Scientist: The site centres on a proline that sits between two leucines in a loop of the target, a Fic/DOC family protein from the Terrabacteria group. The binder is a nanobody, and numbering is sequential along each chain.

The target sequence is MPENVTTDMARLIKKYHSLPLISFEDILDFHVQFERIHPFQDGNGRVGRLIMFKECLKHNHVPFIISDDMKYFYYRGLSKWGDQNDFLLDTCLSAQDRFKNYLEYFRIEY

The starting nanobody is DVQLQESGGGLVQAGGSLRLSCAASGSDLSRIDVGWWRQAPGKEREFVARIGSLGSTILADSVKGRFTISIDSAENTLALQMNRLKPEDTAVYYCFAIDDDVYWGQGTQVTVSS

Here is the predicted structure of the unmutated complex.
């Protein structure tokens, strides 16, 4: 419901900021909740993925990008989160591995 | 409301071990974020360890390799196994839980003597 979006986002942010030492799985959970609340009419997926990238950097996790070849698995992972968390986790870990390969190719330490 | 009660603190020699427990009522610990903070005399609170609502464990660097955190789902209790204790681990240890709100226990004293 559109009228609940502001309240739901505030609750999500409050809980997330209460967590000490943010894990990779905490970042994924925040991302899924962000996509489900859907606070932006346009570009919610792109905004959500940008925030996820930034949160990875902030909390010392190697970030990642969901490329076109991963989109099917990514969307399946989003839909199954809560019931089968491994779908999204495995997809994002694979994307992270690809990003690590780029960092190693360019000799960037992480 | 979540209610938390710590136990298992005490005096122990350096190099020894101690196991803290946190009994909970009002919520299933396996479904929320739960963990331990500590506060030494004259110091700010320091994060020790937690288990996320998705089951992942997170430990502060200062305790990695020495402390283990776990949940006994049948007893709805959170445990902190503390090994190779150092005098620097001396503190009051607080159990915490996070769902929509943050809940704290009353604390249990751990004293590690030289």
């Amino acid at each position: 419901m559109p009228e609940n979006v502001t309240t739901d986002m505030a609750r999500l942010i409050k809980k997330y900021h209460s967590l000490p030492l943010i894990s990779f799985e905490d970042i994924l959970d925040f991302h899924v909740q962000f996509e489900r609340i859907h606070p932006f009419q346009d570009g919610n997926g792109r905004v959500g993925r940008l925030i996820m990238f930034k949160e990875c950097l902030k909390h010392n996790h190697v970030p990642f990008i969901i490329s076109d070849d991963m989109k099917y698995f990514y969307y399946r992972g989003l839909s199954k989160w809560g019931d089968q968390n491994d779908f999204l986790l495995d997809t994002c870990l694979s994307a992270q591995d690809r990003f690590k390969n780029y960092l190693e190719y360019f000799r960037i330490e992480y | 409301d979540v209610q938390l009660q710590e136990s298992g603190g005490g005096l122990v020699q350096a190099g020894g071990s101690l196991r803290l427990s946190c009994a909970a009522s009002g919520s299933d610990l396996s479904r929320i974020d739960v963990g331990w903070w500590r506060q030494a005399p004259g110091k700010e609170r320091e994060f020790v360890a937690r288990i996320g609502s998705l089951g992942s464990t997170i430990l502060a660097d200062s305790v990695k390799g020495r402390f283990t955190i776990s949940i006994d789902s049948a007893e709805n209790t959170l445990a902190l196994q503390m090994n190779r204790l150092k005098p620097e681990d001396t503190a009051v240890y607080y159990c915490f839980a996070i769902d929509d709100d943050v809940y704290w226990g009353q604390g249990t004293q751990v004293t590690v003597s030289s």

How do they meet?

Colleague: That proline, the target's Pro20, lies against the nanobody's Trp37, Phe47, Arg50 and Phe96, while the CDRs reach charged helices on either side. Every structure and outcome here is computed, with no measured affinity behind it. Each round puts one mutation into the parent, the best nanobody so far.

Scientist: The first is Asp33 to Met, in CDR1. Does the variant bind less well than the parent?

Colleague: Yes, far less well, by prediction. Asp33 forms a salt bridge with the target's Lys15 and rests on Leu19, though it lies near the like-charged Asp26. Methionine has no charge to offer the lysine, and the variant finds no reliable binding position.

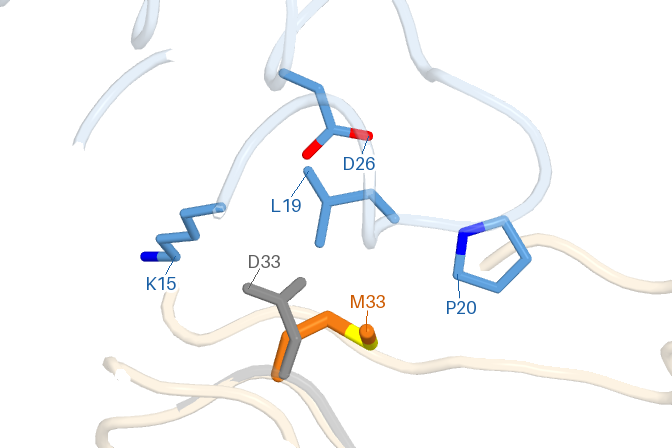
Asp33 to Met, overlaid on the parent's pose, with the old side chain gray, the new one orange, and target Lys15, Leu19, Pro20 and Asp26 blue. These views use one predicted model apiece and draw its polar contacts as dashes; some don't hold up in repeat predictions, and the text doesn't count them.

Scientist: Gain, loss or no change from Arg50 to Ser, in CDR2?

Colleague: A large predicted loss. Arg50 lies across the target's Leu19 and Pro20, hydrogen-bonds to the backbone of Pro20 and Leu21, and pairs with Asp26. Serine is probably too short for these jobs, and no convincing complex emerges.

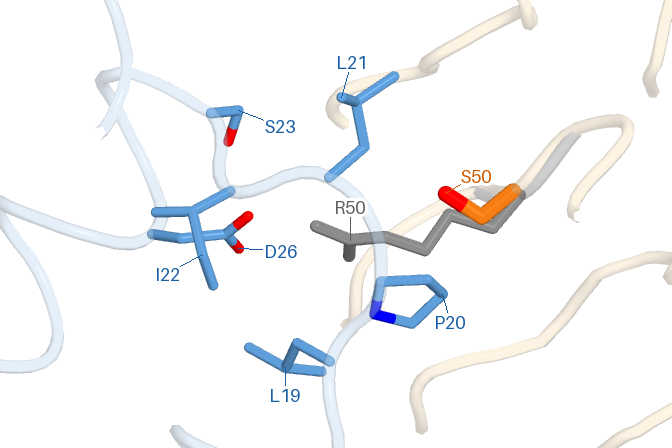
Arg50 to Ser, overlaid on the parent's pose, beside target Leu19, Pro20, Leu21 and Asp26.

Scientist: How does Arg50 to Lys change affinity?

Colleague: It is expected to lower it sharply. The placement becomes uncertain even though the positive charge remains. Arginine's flat guanidinium group can donate hydrogen bonds across a wide span, and I infer that lysine's single amine cannot serve both the target's backbone and its Asp26.

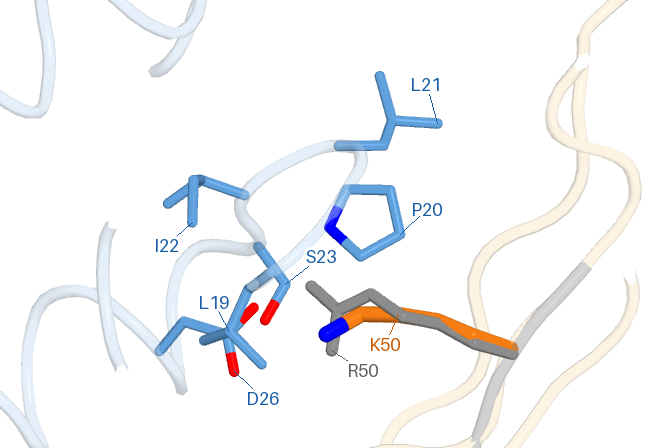
Arg50 to Lys, overlaid on the parent's pose, near target Pro20, Leu21 and Asp26.

Scientist: Does Val102 to Pro, in CDR3, leave binding intact?

Colleague: No, it impairs predicted binding. Both residues only graze the target's Ser18, so the contacts don't explain it. Proline restricts the backbone and might disturb the neighbouring Asp101, which pairs with the target's Lys14.

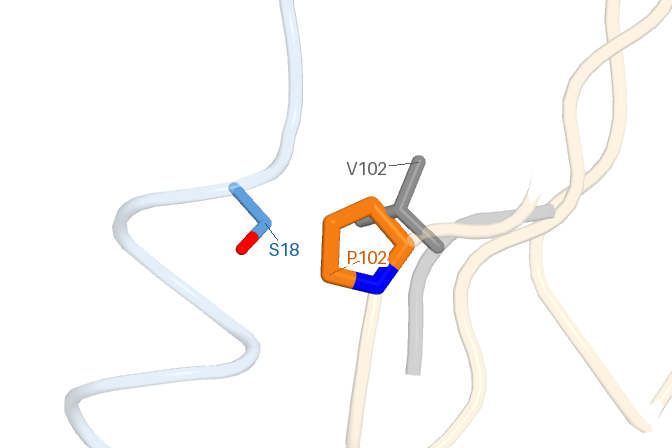
Val102 to Pro, with target Ser18.

Scientist: With Ser56 to Phe, in CDR2, does the nanobody hold on more tightly?

Colleague: Seemingly yes, in the model. Serine makes a hydrogen bond to the target's Glu25. Phenylalanine gives that up but lies against Glu25, Trp81 and Asn85, and the broader contact apparently outweighs the lost bond. This variant becomes the parent.

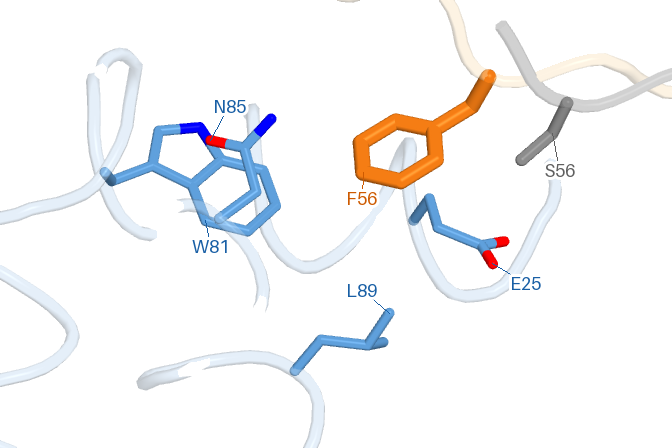
Ser56 to Phe, among target Glu25, Trp81, Asn85 and Leu89.

Scientist: Tell me whether Leu54 to Thr, in the same loop, raises, lowers or preserves binding.

Colleague: It lowers computed binding. In this parent, Leu54 touches the target's Asp29 and Trp81, whereas the shorter, more polar threonine keeps only Asp29. Losing hydrophobic contact with the tryptophan is the likely cost.

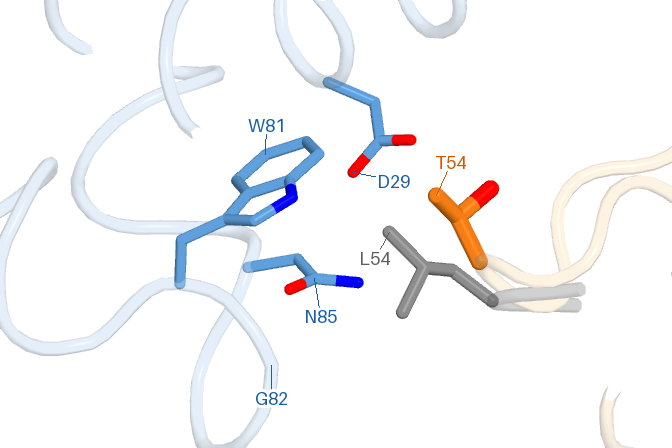
Leu54 to Thr, near target Asp29 and Trp81.

Scientist: Now that the parent carries Phe56, does Asp33 to Met make it bind less well?

Colleague: Yes, the predicted drop is again large. Asp33 still pairs with the target's Lys15 and touches Leu19, and with methionine no dependable arrangement appears. The added contact in CDR2 doesn't seem to compensate.

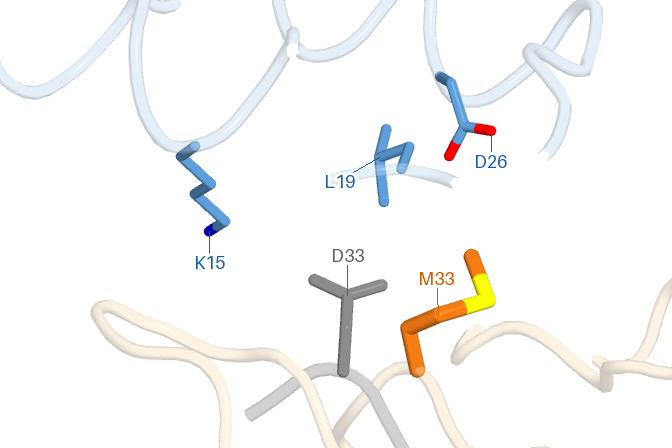
Asp33 to Met, with target Lys15, Leu19 and Asp26.

Scientist: Is Val102 to Gly a gain, a loss or no change?

Colleague: A loss, as modelled. Valine's faint contact with the target's Ser18 disappears, which seems too little to account for it. Since both flexible glycine and rigid proline do worse, valine may help hold CDR3 in shape.

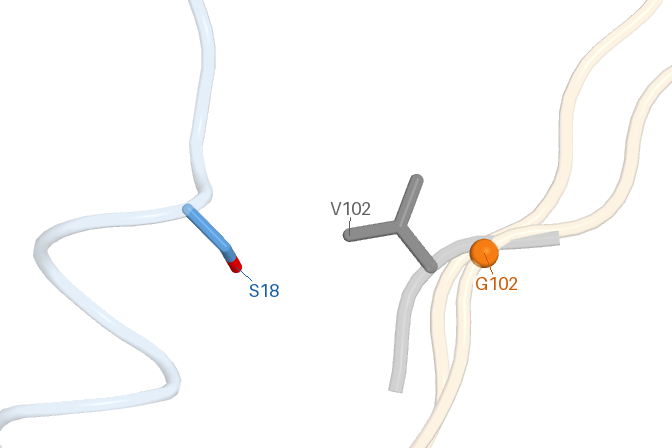
Val102 to Gly, with target Ser18.

Scientist: What does Arg50 to Asn do to affinity?

Colleague: It probably lowers it a great deal, as the prediction no longer settles on a complex. Asparagine can donate hydrogen bonds, but it is neutral and presumably too short to reproduce arginine's links to the target's loop backbone and Asp26.

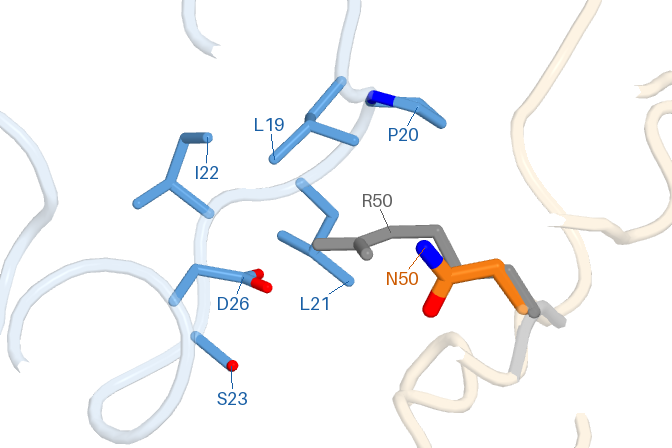
Arg50 to Asn, overlaid on the parent's pose, beside target Pro20, Leu21 and Asp26.

Scientist: Is binding left intact by Asp99 to Met, in CDR3?

Colleague: Yes, predicted binding is essentially untouched. Asp99 only brushes the target's Lys15, and methionine makes no lasting contact. The same substitution is very costly at position 33, which suggests that an aspartate matters when it really pairs with the lysine. The parent keeps Asp99.

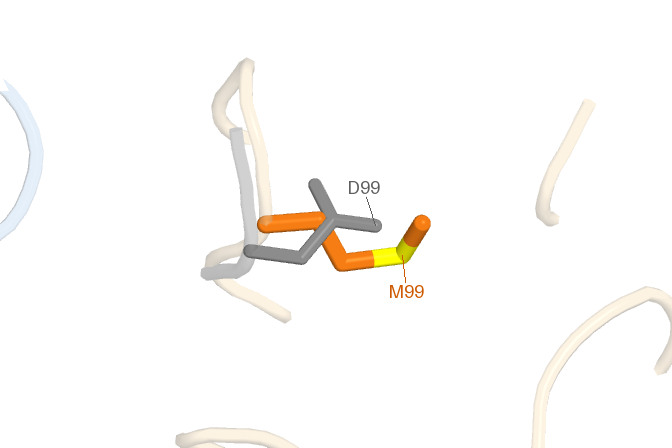
Asp99 to Met, with no target residue close enough to be drawn.

Scientist: Does the Arg50 to Met variant grip the target more tightly?

Colleague: Seemingly not; its modelled grip loosens greatly, and its position is unresolved. Methionine could in principle mimic arginine's hydrocarbon stem against the target's Leu19 and Pro20, but it cannot donate the hydrogen bonds or form the salt bridge.

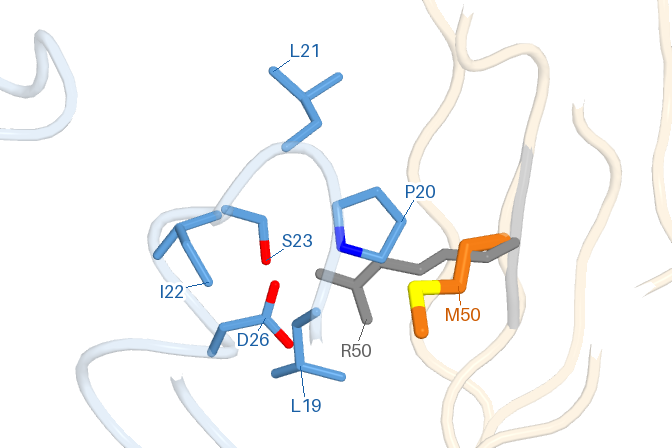
Arg50 to Met, overlaid on the parent's pose, near target Leu19, Pro20 and Asp26.

Scientist: Does Arg50 to Leu raise, lower or preserve binding?

Colleague: It lowers predicted binding steeply, again without a trustworthy placement. Leucine offers nothing to the target's backbone oxygens or Asp26. Taken with the other replacements, this suggests the position needs arginine's reach, charge and hydrogen bonding together.

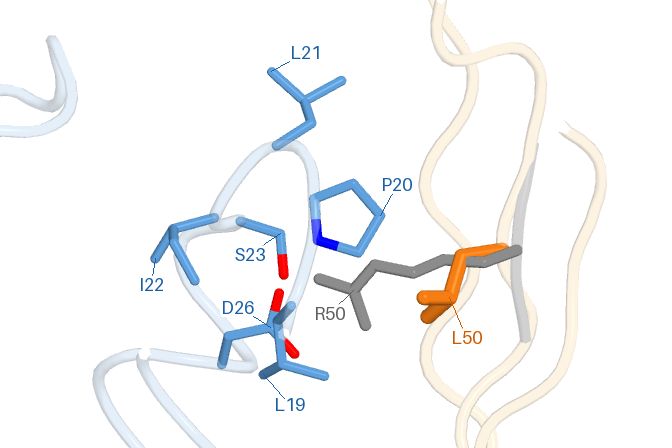
Arg50 to Leu, overlaid on the parent's pose, beside target Leu19, Pro20, Leu21 and Asp26.

Scientist: Take Ile58 to Val, in CDR2. Does that variant bind less well?

Colleague: No, it is predicted to bind better. Both side chains rest on the target's Leu21, so the contacts give no clear reason. Being one carbon smaller, valine may simply fit more comfortably. The parent now carries Phe56 and Val58.

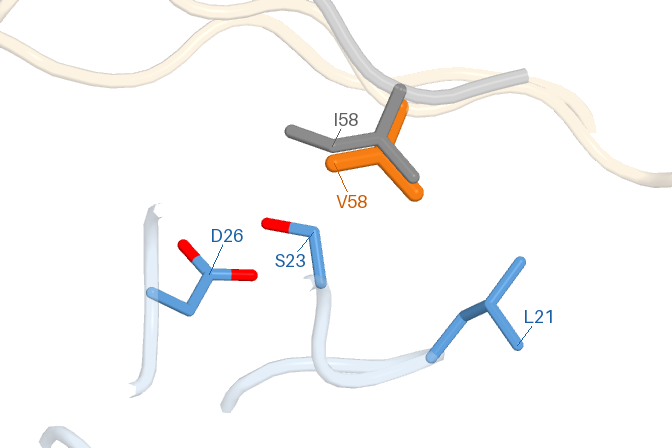
Ile58 to Val, with target Leu21, Ser23 and Asp26.

Scientist: Gain, loss or no change from turning Phe56 back to Ser?

Colleague: A large computed loss. The hydrogen bond to the target's Glu25 returns, but the ring's contacts with Trp81 and Asn85 go. So phenylalanine's advantage holds with Val58 present too.

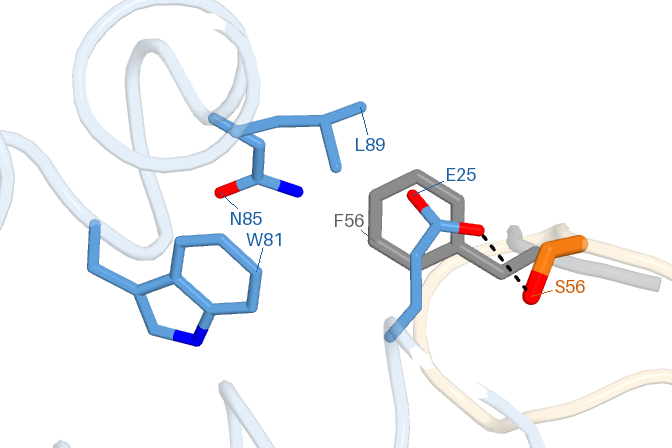
Phe56 to Ser, among target Glu25, Trp81, Asn85 and Leu89.

Scientist: How does Leu59 to Val, at the end of CDR2, affect affinity?

Colleague: It probably leaves it unchanged, going by the model. Either residue makes only glancing contact with the target's Leu21, so there seems little to gain or lose. Leu59 stays.

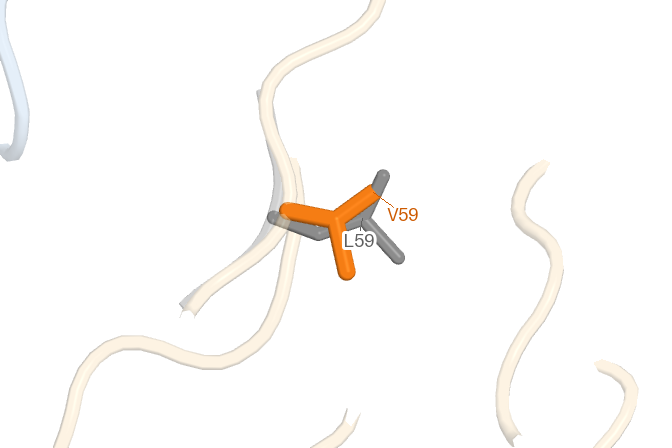
Leu59 to Val, with no target residue near enough to be shown.

Scientist: Does Asp33 to Trp leave binding intact?

Colleague: No, it is predicted to impair it severely. Tryptophan still touches the target's Leu19 and removes the like charge near Asp26, but the salt bridge to Lys15 is gone. As with methionine, the lost pairing is the likely cause, though extra bulk may contribute.

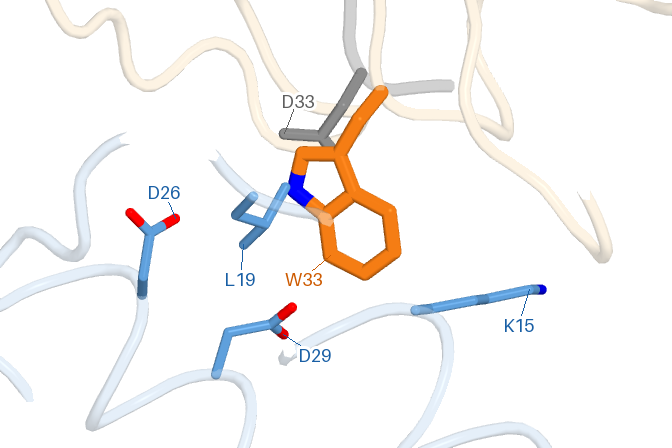
Asp33 to Trp, with target Lys15, Leu19, Asp26 and Asp29.

Scientist: Does Leu59 to Gly give a tighter hold?

Colleague: Seemingly not; the predicted grip stays similar. The position still just skims the target's Leu21 even without a side chain, which suggests the leucine adds little to the interface. The parent is unchanged.

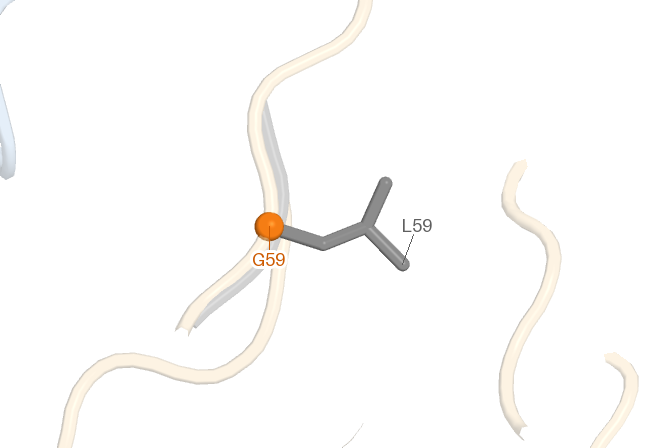
Leu59 to Gly, with no target residue within drawing distance.

Scientist: Tell me whether Phe56 to Arg raises, lowers or preserves binding.

Colleague: It lowers modelled binding greatly. Arginine still lies against the target's Glu25 and forms salt bridges with it and Asp86, but loses Trp81 and Asn85. Exposed salt bridges compete with water, and here they apparently cannot replace a ring packed against tryptophan.

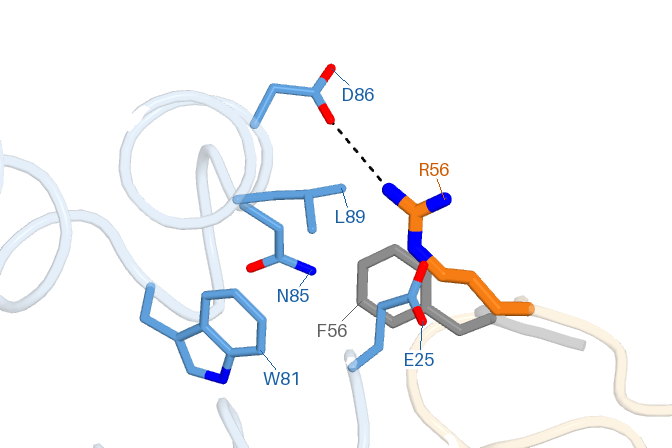
Phe56 to Arg, near target Glu25, Trp81, Asn85 and Asp86.

Scientist: Which design comes out best overall?

Colleague: The one carrying Ser56 to Phe and Ile58 to Val. It is predicted to bind far better than the starting nanobody, with moderate confidence in the modelled interface.

Its sequence is DVQLQESGGGLVQAGGSLRLSCAASGSDLSRIDVGWWRQAPGKEREFVARIGSLGFTVLADSVKGRFTISIDSAENTLALQMNRLKPEDTAVYYCFAIDDDVYWGQGTQVTVSS

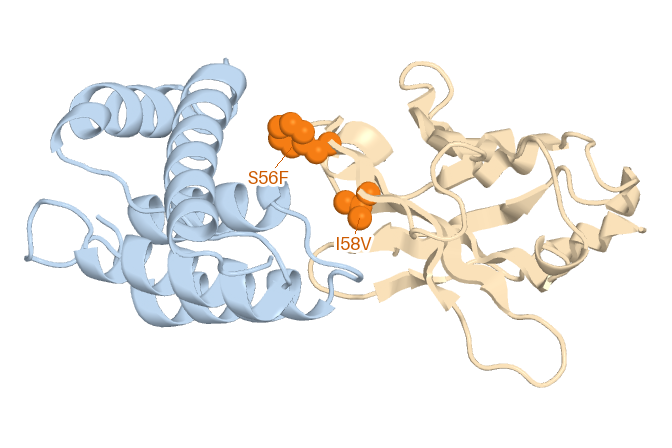
The whole final complex, with the target pale blue, the nanobody pale orange, and the changed side chains, Phe56 and Val58, as orange spheres.

Scientist: So what does this target want from a binder?

Colleague: The predictions favor arginine at binder position 50, linking the target's loop backbone to Asp26, and aspartate at 33, facing Lys15. They favor an aromatic ring at 56 and leucine at 54, both against the target's Trp81, and valine over isoleucine at 58, against Leu21.

The nanobody's Trp37, Phe47, Phe96 and Ile98 supply hydrophobic contact along the target's proline loop, and Asp100 and Asp101 engage its Lys14, although no round tests those residues. Binder positions 59 and 99 tolerate the changes tried.

The predictions argue against replacing Arg50, even with lysine, trading Asp33 for a bulky neutral residue, or putting proline or glycine at 102. They also disfavor giving up contact with the target's Trp81, even in exchange for a hydrogen bond or new salt bridges.